Study notes: a nanobody on the DUF4325 domain-containing protein from Lachnospiraceae

Two phenylalanines, set among acidic and small polar residues, give this target surface its character. The target is a DUF4325 domain-containing protein from Lachnospiraceae, and the binder is a nanobody. Both sequences are numbered sequentially along the chain shown, not by an antibody scheme.

Target sequence: MTIKLKSFVNDAASKTNGLKLKIKLDAALYKKENISVDFEGINKYAFPFFNHSFVLLATPYGFQEIEQIEFLNISEDGMVIYKESMENAKFISELDEKQKRDVERIVNSIFDEK
Starting binder: QVQLVESGGGVVQTGDSLMLSCTVSGHTSSINAVGWFRQTPRKQREFVAAIFVKDDITIYGNSVKGRFTVSRDNAKNMVYLRMNSLKPEDTAVYFCAVKEKKNYYIPLPSEYDYWGQGTQVTVSS

Predicted complex (target, then binder):
């Protein structure tokens, strides 16, 4: 199954667009389909997109399964941002419970400060 | 502009302790965290530890947790890395780095804005 991003989002940069992809990926993963994501026509990339799509799915499905998803027409910059978002998520997932709570406090402090 | 200078590196034996220092100077009012990274010649920089300045929260890479401690002396603008129970695999150039970005991308070198020149730590068998 190939998911063409440009058919439902303008860029790969926002939380909202990430959640739209998440819904489509989740449906395909549940059906156990082989998945390709086509980035043709996508010129902007940012962490919020990947954090609210591939990263969110790594908890229920596991990082190894999510990392088997194939990418078409992604730029080098987009691939770097994807890999960095997954690297950060793996780092956090491997922290002990105390450190996970400390990371949550850091995140909450950022949002509380506006 | 922030300037960083590491010191305290050297040659030690397995099981030894060593303390690295990072002097932070310049425009320090916007610092969110200070991190320590290390690099061997054929590898990308590896995250070691970080301290967040607001509430002194410390985060450690899995390979050093329990052996290394990061701390700071705010009055002197100093950040320290105490390294205990050193192993040959801890041999690397150690860098301190300043993170001004307020986010939780802790281990990513790309998210750190200023870097020191590094100090060599060599742990012999």
């Amino acid at each position: 199954m190939t998911i063409k991003l440009k058919s439902f989002v303008n860029d790969a940069a926002s939380k909202t667009n990430g959640l739209k992809l998440k819904i489509k990926l989740d449906a395909a993963l549940y059906k156990k389909e082989n998945i390709s994501v086509d980035f043709e026509g996508i010129n902007k990339y940012a962490f919020p997109f990947f954090n609210h799509s591939f990263v969110l799915l790594a908890t229920p499905y596991g990082f190894q399964e999510i990392e088997q998803i194939e990418f078409l027409n992604i730029s080098e910059d987009g691939m770097v941002i994807y890999k960095e978002s997954m690297e950060n998520a793996k780092f956090i997932s491997e922290l002990d419970e105390k450190q996970k709570r400390d990371v949550e406090r850091i995140v909450n402090s950022i949002f509380d400060e506006k | 502009q922030v300037q960083l200078v590491e010191s305290g590196g050297g040659v030690v034996q397995t099981g030894d302790s060593l303390m690295l220092s990072c002097t932070v100077s310049g425009h320090t009012s916007s610092i969110n965290a200070v991190g320590w990274f290390r690099q061997t010649p054929r590898k990308q920089r590896e995250f070691v530890a970080a301290i967040f300045v607001k509430d002194d929260i410390t985060i450690y890479g899995n390979s050093v947790k329990g052996r290394f401690t990061v701390s700071r002396d705010n009055a002197k603008n100093m950040v320290y890395l105490r390294m205990n129970s050193l192993k040959p695999e801890d041999t690397a150039v150690y860098f301190c780095a300043v993170k001004e970005k307020k986010n939780y991308y802790i281990p990513l070198p790309s998210e750190y804005d200023y870097w020191g020149q590094g100090t060599q730590v060599t742990v012999s068998s």

The phenylalanines are the target's F47 and F91. Near them lie the target's N51, E84, E87 and N88, and further along are Q99, V103, I106, V107, S109 and I110. In the starting design, the binder's third loop (CDR3) covers the phenylalanines with Y105, I106, P107 and L108, while its second loop (CDR2) reaches the target's I106 and S109. The structures are predicted, and every verdict on binding is also a computation, drawn from how a structure prediction model judged the interface; nothing here was measured. Each variant is compared with the reference, meaning the best design so far.

1. What does K to E at position 54, together with E to Q at position 111, do to binding? In the starting design, K54 in CDR2 hydrogen-bonds to the target's S109 and forms a salt bridge with its E113, while E111 in CDR3 only grazes the target's F47. The prediction is that the pair strengthens binding, and both mutations carry forward into the reference. Yet E54 has no steady contact with the target, Q111 still only grazes F47, and the binder's I106 loses its packing on the target's F91. The contacts do not explain the gain.

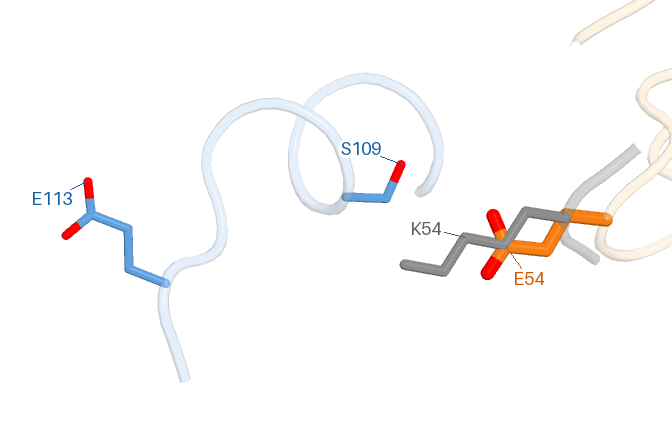
K to E at position 54, with the old side chain in gray, the new one in orange and the target's S109 and E113 in blue. Dashes in these pictures mark polar contacts in a single prediction; the discussion ignores those that don't recur across predictions.

2. Were the binder to carry T to S at position 58 and L to F at position 108, how would it fare against the target relative to the reference? T58 lightly touches the target's Q99 and D102; L108 packs against its F47, E84, E87 and N88. The variant is predicted to be far worse, so the reference stays. S58 touches only Q99, and F108 keeps E84, E87 and N88 but loses F47. Y104 gains a backbone hydrogen bond to N88, while P107 loses its packing there. One possible reason is that phenylalanine's bulkier ring fits less well where leucine sat.

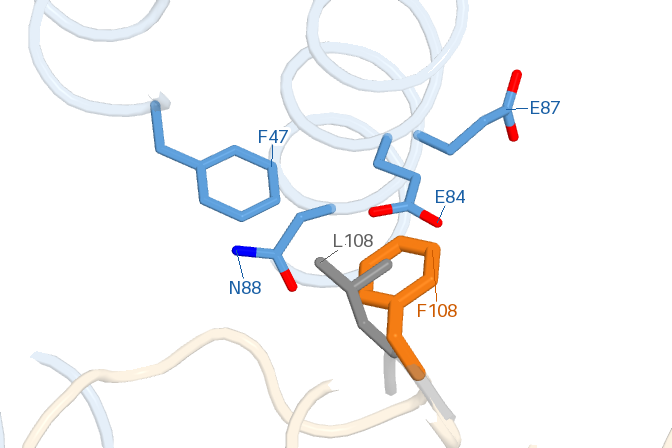
L to F at position 108, beside the target's F47, E84, E87 and N88.

3. Is the target predicted to be bound less tightly after Y to R at position 104 and P to V at position 107? Y104 packs on the target's I92 and V107, and P107 on its N88 and F91. Yes, less tightly, by the prediction, and the reference is unchanged. R104 keeps the target's V107 but not I92, while the binder's new V107 still packs on N88 and F91. Elsewhere I59 gains packing on V103, N62 a hydrogen bond to E94 and Q111 packing on F47, while I57 loses R105. Perhaps a charged arginine suits these greasy neighbours less well than an aromatic ring.

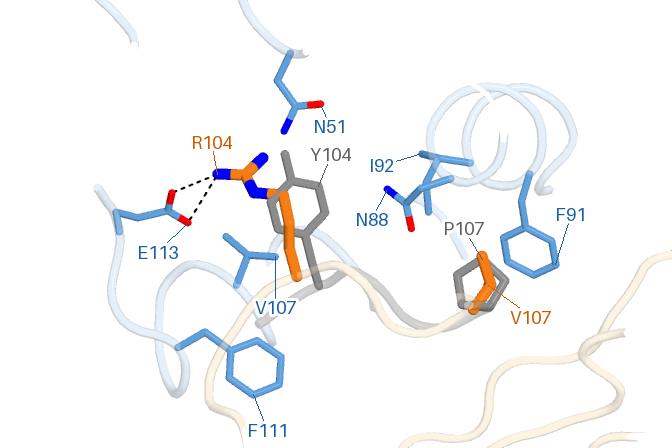
Y to R at position 104 and P to V at position 107, with the target's N88, F91, I92 and V107 among the residues drawn.

4. Hypothetically, would Y to D at position 105 with P to E at position 107 make this binder worse at binding the target or better? Y105 packs on the target's F47 and N88 and hydrogen-bonds to N51; P107 packs on N88 and F91. Much worse, the model predicts, and neither mutation is kept. The binding pose itself is uncertain, so no new contacts can be read from it. A likely reason is that both mutations put a charge where uncharged side chains had packed against phenylalanines.

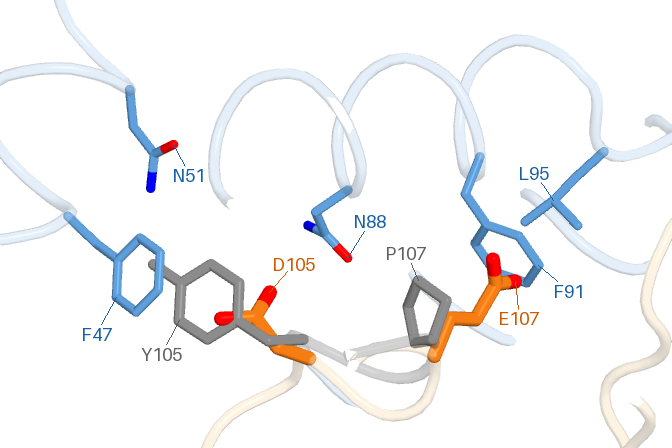
Y to D at position 105 and P to E at position 107, laid onto the earlier design's pose, with the target's F47, N51, N88, F91 and L95.

5. What happens to affinity for the target when T to V at position 58 and P to K at position 107 are introduced into the binder? T58 makes only light contact with the target's Q99 and D102, and P107 packs on its N88 and F91. Predicted affinity falls sharply, and the reference stands. Again the model settles on no reliable pose, so there are no contacts to compare. Lysine's positive charge may be a poor match for the packing against F91, though V58 changed too.

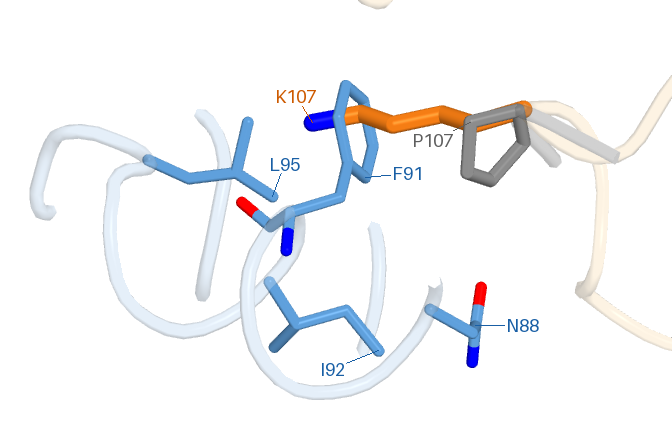
P to K at position 107, laid onto the earlier design's pose, with the target's N88, F91, I92 and L95.

6. Characterise the binding outcome of Y to F at position 105 combined with L to F at position 108. Y105 packs on the target's F47 and N88 and hydrogen-bonds to N51; L108 packs on F47, E84, E87 and N88. Severely impaired binding is predicted, and the reference does not change. F105 still packs on F47 and N88, but the hydrogen bond to N51 is gone, as phenylalanine has no hydroxyl. F108 loses F47, Y60 loses its backbone hydrogen bond to Q99, and P107 no longer packs on N88. The missing hydroxyl may be part of the cost, but the pair cannot be separated.

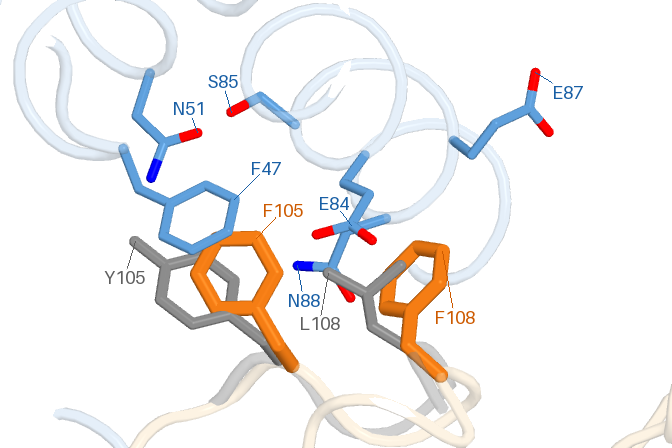
Y to F at position 105 and L to F at position 108, with the target's F47, N51, E84, E87 and N88 among the residues drawn.

7. What does P to G at position 107, with Q to M at position 111, do to binding? P107 packs on the target's N88 and F91, and Q111 grazes its F47. The variant is predicted to weaken binding, so the reference holds. M111 now packs on F47, but G107 only skims N88 and F91. I59 exchanges F91 for V103, which Y104 and I106 also reach. Glycine has no side chain to pack with, which may outweigh the gains.

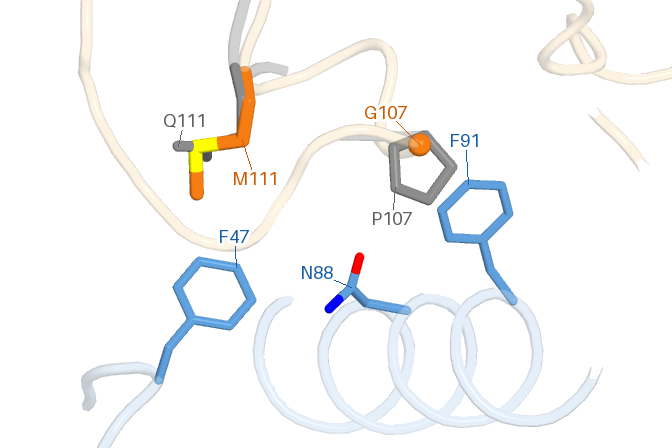
P to G at position 107 and Q to M at position 111, with the target's F47, N88 and F91.

8. Were the binder to carry D to E at position 55 and K to R at position 102, how would it fare against the target relative to the reference? In the reference, D55 lightly touches the target's R105, and K102 lightly touches its I110. It is predicted to do better, and both mutations join the reference. E55 packs on the target's I106 and S109 and hydrogen-bonds to S109. R102 hydrogen-bonds to the backbone of S109, packs on I110 and forms a salt bridge with E113. The binder's I106 packs on F91 again. The longer glutamate and the larger arginine probably reach more of the target, though their shares are not separated.

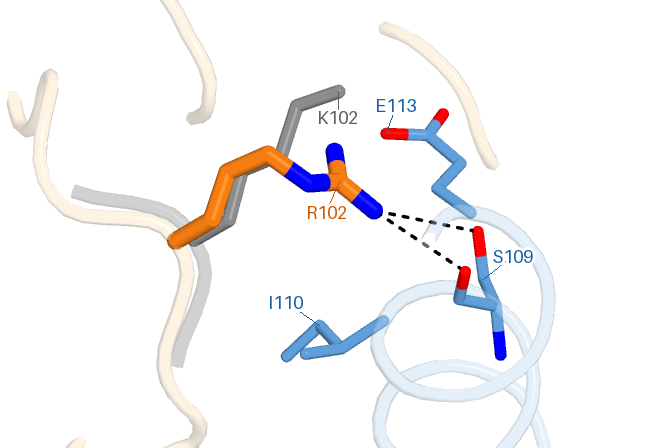
K to R at position 102, with the target's S109, I110 and E113.

9. Is the target predicted to be bound less tightly after I to M at position 59, I to V at position 106 and L to I at position 108? I59 packs on the target's F91; I106 packs there too and makes a backbone hydrogen bond to N88; L108 packs on F47, E84 and E87. Yes, less tightly, according to the prediction, and all three are dropped. M59 packs on F91 and V103, but V106 makes only slight contact with N88 and F91. I108 gains N88 and loses F47, and the backbone hydrogen bond to Q99 passes from Y60 to T58. Valine's smaller side chain at 106 may be one cause among the three.

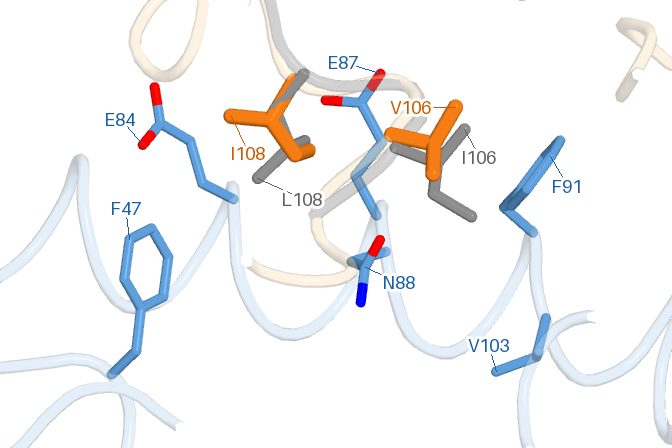
I to V at position 106 and L to I at position 108, with the target's F47, E84, E87, N88, F91 and V103.

10. Hypothetically, would F to Y at position 52, R to K at position 102 and L to I at position 108 make this binder worse at binding the target or better? F52 packs on the target's I106; R102 bonds to the backbone of S109, packs on I110 and pairs with E113; L108 packs on F47, E84 and E87. Neither, by the prediction: it is about level, and the reference is kept. Y52 still packs on I106, K102 only brushes S109 and I110, and I108 swaps F47 for N88. I59 gains L95, Y104 a backbone hydrogen bond to N88, and Q111 packing on F47. These gains may offset what K102 loses.

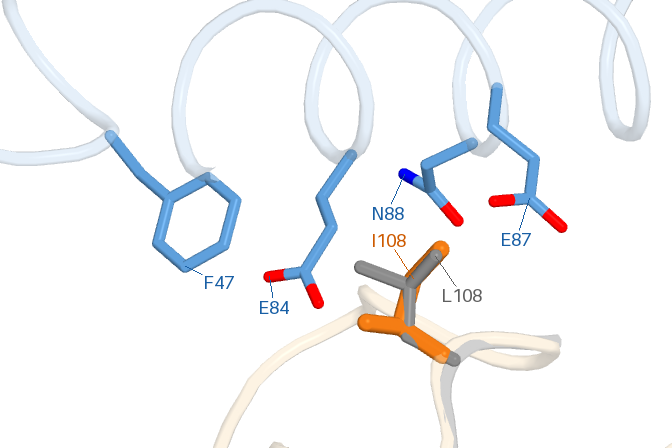
L to I at position 108, with the target's F47, E84, E87 and N88.

11. What happens to affinity for the target when E to D at position 55, Y to H at position 105 and S to N at position 110 are introduced into the binder? E55 packs on the target's I106 and S109 and hydrogen-bonds to S109; Y105 packs on F47 and N88 and hydrogen-bonds to N51; S110 hydrogen-bonds to E84. Predicted affinity falls steeply, and the reference remains. H105 and N110 keep their predecessors' contacts, while D55 has no steady contact, plausibly because aspartate is shorter. That single loss hardly seems to account for so large a drop.

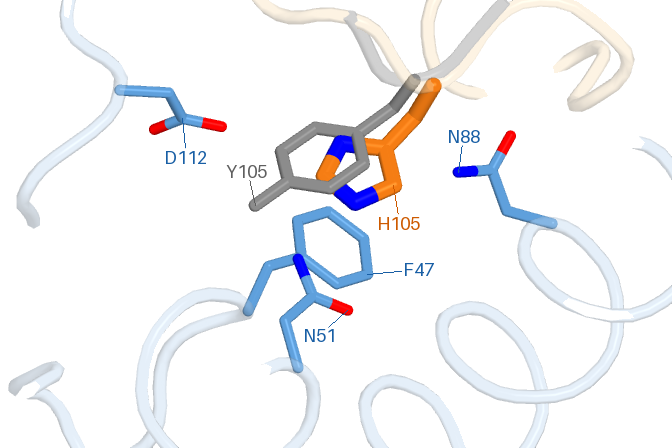
Y to H at position 105, with the target's F47, N51, N88 and D112.

12. Characterise the binding outcome of F to V at position 52 with Q to K at position 111. F52 packs on the target's I106, and Q111 grazes its F47. Impaired binding is predicted, so the reference is retained. V52 still packs on I106 and K111 now packs on F47, but E55 and R102 lose their hydrogen bonds to S109, and the binder's I106 loses F91. Valine's smaller, non-aromatic side chain may support this region less well.

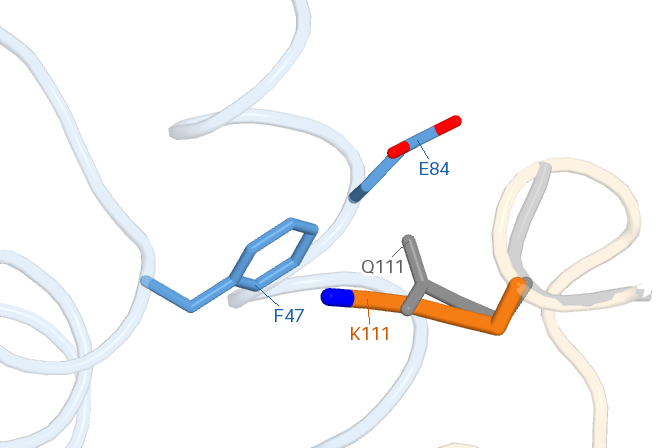
Q to K at position 111, with the target's F47 and E84.

13. What does Y to R at position 104, paired with L to Q at position 108, do to binding? Y104 packs on the target's V107, and L108 on its F47, E84 and E87. A large weakening is predicted, and the reference stays put. R104 packs on I110 instead, and Q108 only skims E84, E87 and N88. I59 gains V103, but R102 loses its hydrogen bond to the backbone of S109 and P107 its packing on N88. Polar glutamine is probably a poor stand-in for leucine's greasy packing.

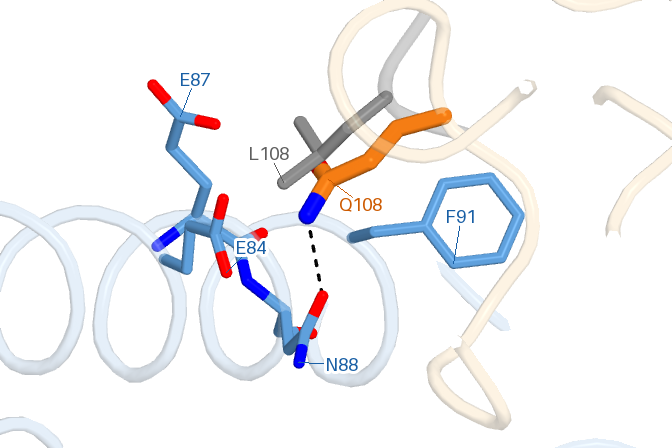
L to Q at position 108, with the old binder laid onto the new pose and the target's E84, E87, N88 and F91.

14. Were the binder to carry E to W at position 55 and T to Y at position 58, how would it fare against the target relative to the reference? E55 packs on the target's I106 and S109 and hydrogen-bonds to S109, while T58 lightly touches Q99 and D102. It is predicted to be about on par, and the reference is not replaced. W55 keeps all of E55's contacts, Y58 lightly touches Q99 alone, and Y104 gains a backbone hydrogen bond to N88. With so little changed at the interface, a level result is unsurprising.

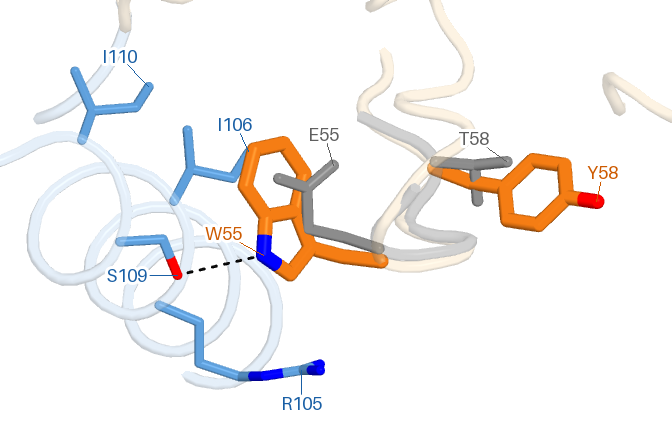
E to W at position 55 and T to Y at position 58, with the target's R105, I106, S109 and I110.

15. Is the target predicted to be bound less tightly after S to F at position 29, K to M at position 99 and P to N at position 107? S29 in CDR1 and K99 in CDR3 have no steady contact with the target; P107 packs on its N88 and F91. No, more tightly, the model predicts, and all three mutations enter the reference. F29 and M99 still make no steady contact, but N107 hydrogen-bonds to N88 and packs on F91. I59 adds L95, Q99 and V103, while E55 and R102 lose their hydrogen bonds to S109 and I57 loses R105. Asparagine's polar amide, able to bond with N88, may contribute to the gain.

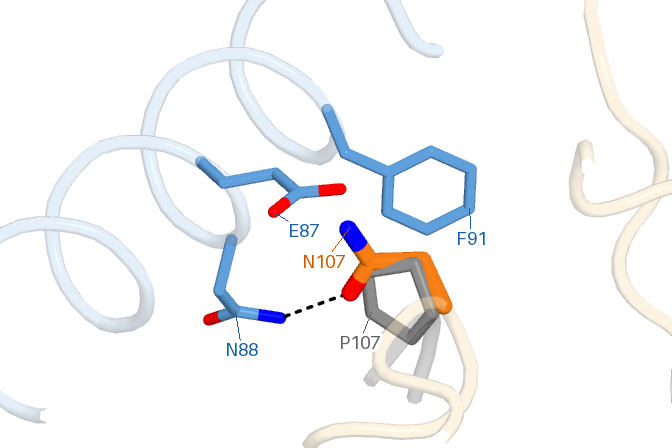
P to N at position 107, with the target's E87, N88 and F91.

16. Hypothetically, would I to Y at position 59 and Y to W at position 105 make this binder worse at binding the target or better? I59 packs on the target's F91, L95, Q99 and V103; Y105 packs on F47 and N88 and hydrogen-bonds to N51. Far worse, by the prediction, so the reference stands. Y59 keeps its packing and adds hydrogen bonds to the backbone of Q99 and V103, and N62 bonds to E94. But W105 loses the bond to N51, I57 loses I106, and Y60 loses its backbone bond to Q99. Tryptophan, larger and without a hydroxyl, may be a poor substitute at 105.

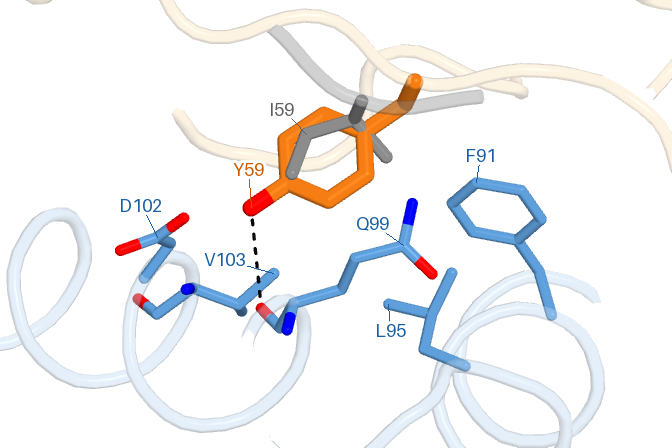
I to Y at position 59, with the target's F91, L95, Q99, D102 and V103.

The best design overall is the one from question 15. It differs from the start by S to F at position 29, K to E at 54, D to E at 55, K to M at 99, K to R at 102, P to N at 107 and E to Q at 111, and is predicted to bind far better than the start.

Final binder: QVQLVESGGGVVQTGDSLMLSCTVSGHTFSINAVGWFRQTPRKQREFVAAIFVEEDITIYGNSVKGRFTVSRDNAKNMVYLRMNSLKPEDTAVYFCAVMEKRNYYINLPSQYDYWGQGTQVTVSS

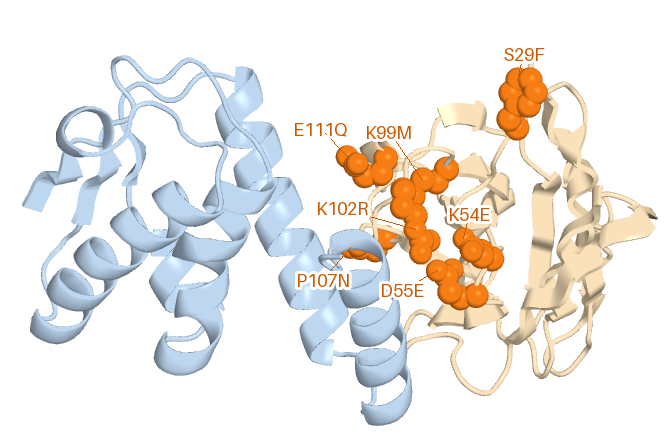
The whole final complex, with the target in pale blue, the binder in pale orange and the side chains that differ from the start as orange spheres.

What does this target want from a binder? The predictions favor a CDR3 that packs closely around the target's F47, N88 and F91. Position 105 favors tyrosine, which combines an aromatic ring with a hydrogen bond to N51: every variant replacing it, with D, F, H or W, is predicted to fare far worse, though always alongside other mutations. Position 108 favors leucine; isoleucine appears in one level and one worse variant, while phenylalanine and glutamine appear only in far worse ones. Position 107 favors a compact, uncharged side chain that can pack on F91, with asparagine in the best design; glycine and valine appear in worse variants, and glutamate and lysine in far worse ones. Position 104 favors tyrosine over arginine.

In CDR2, position 55 favors a side chain long enough to reach I106 and S109, such as glutamate or perhaps tryptophan, rather than aspartate. Position 52 favors an aromatic ring, and position 59 isoleucine, packed near F91. At 102, arginine arrives with a predicted gain, but lysine is tolerated in one level combination. The things to avoid are charge at 105 or 107 and lost packing at 108. Because the mutations were always tested in groups, these remain leanings, not isolated effects.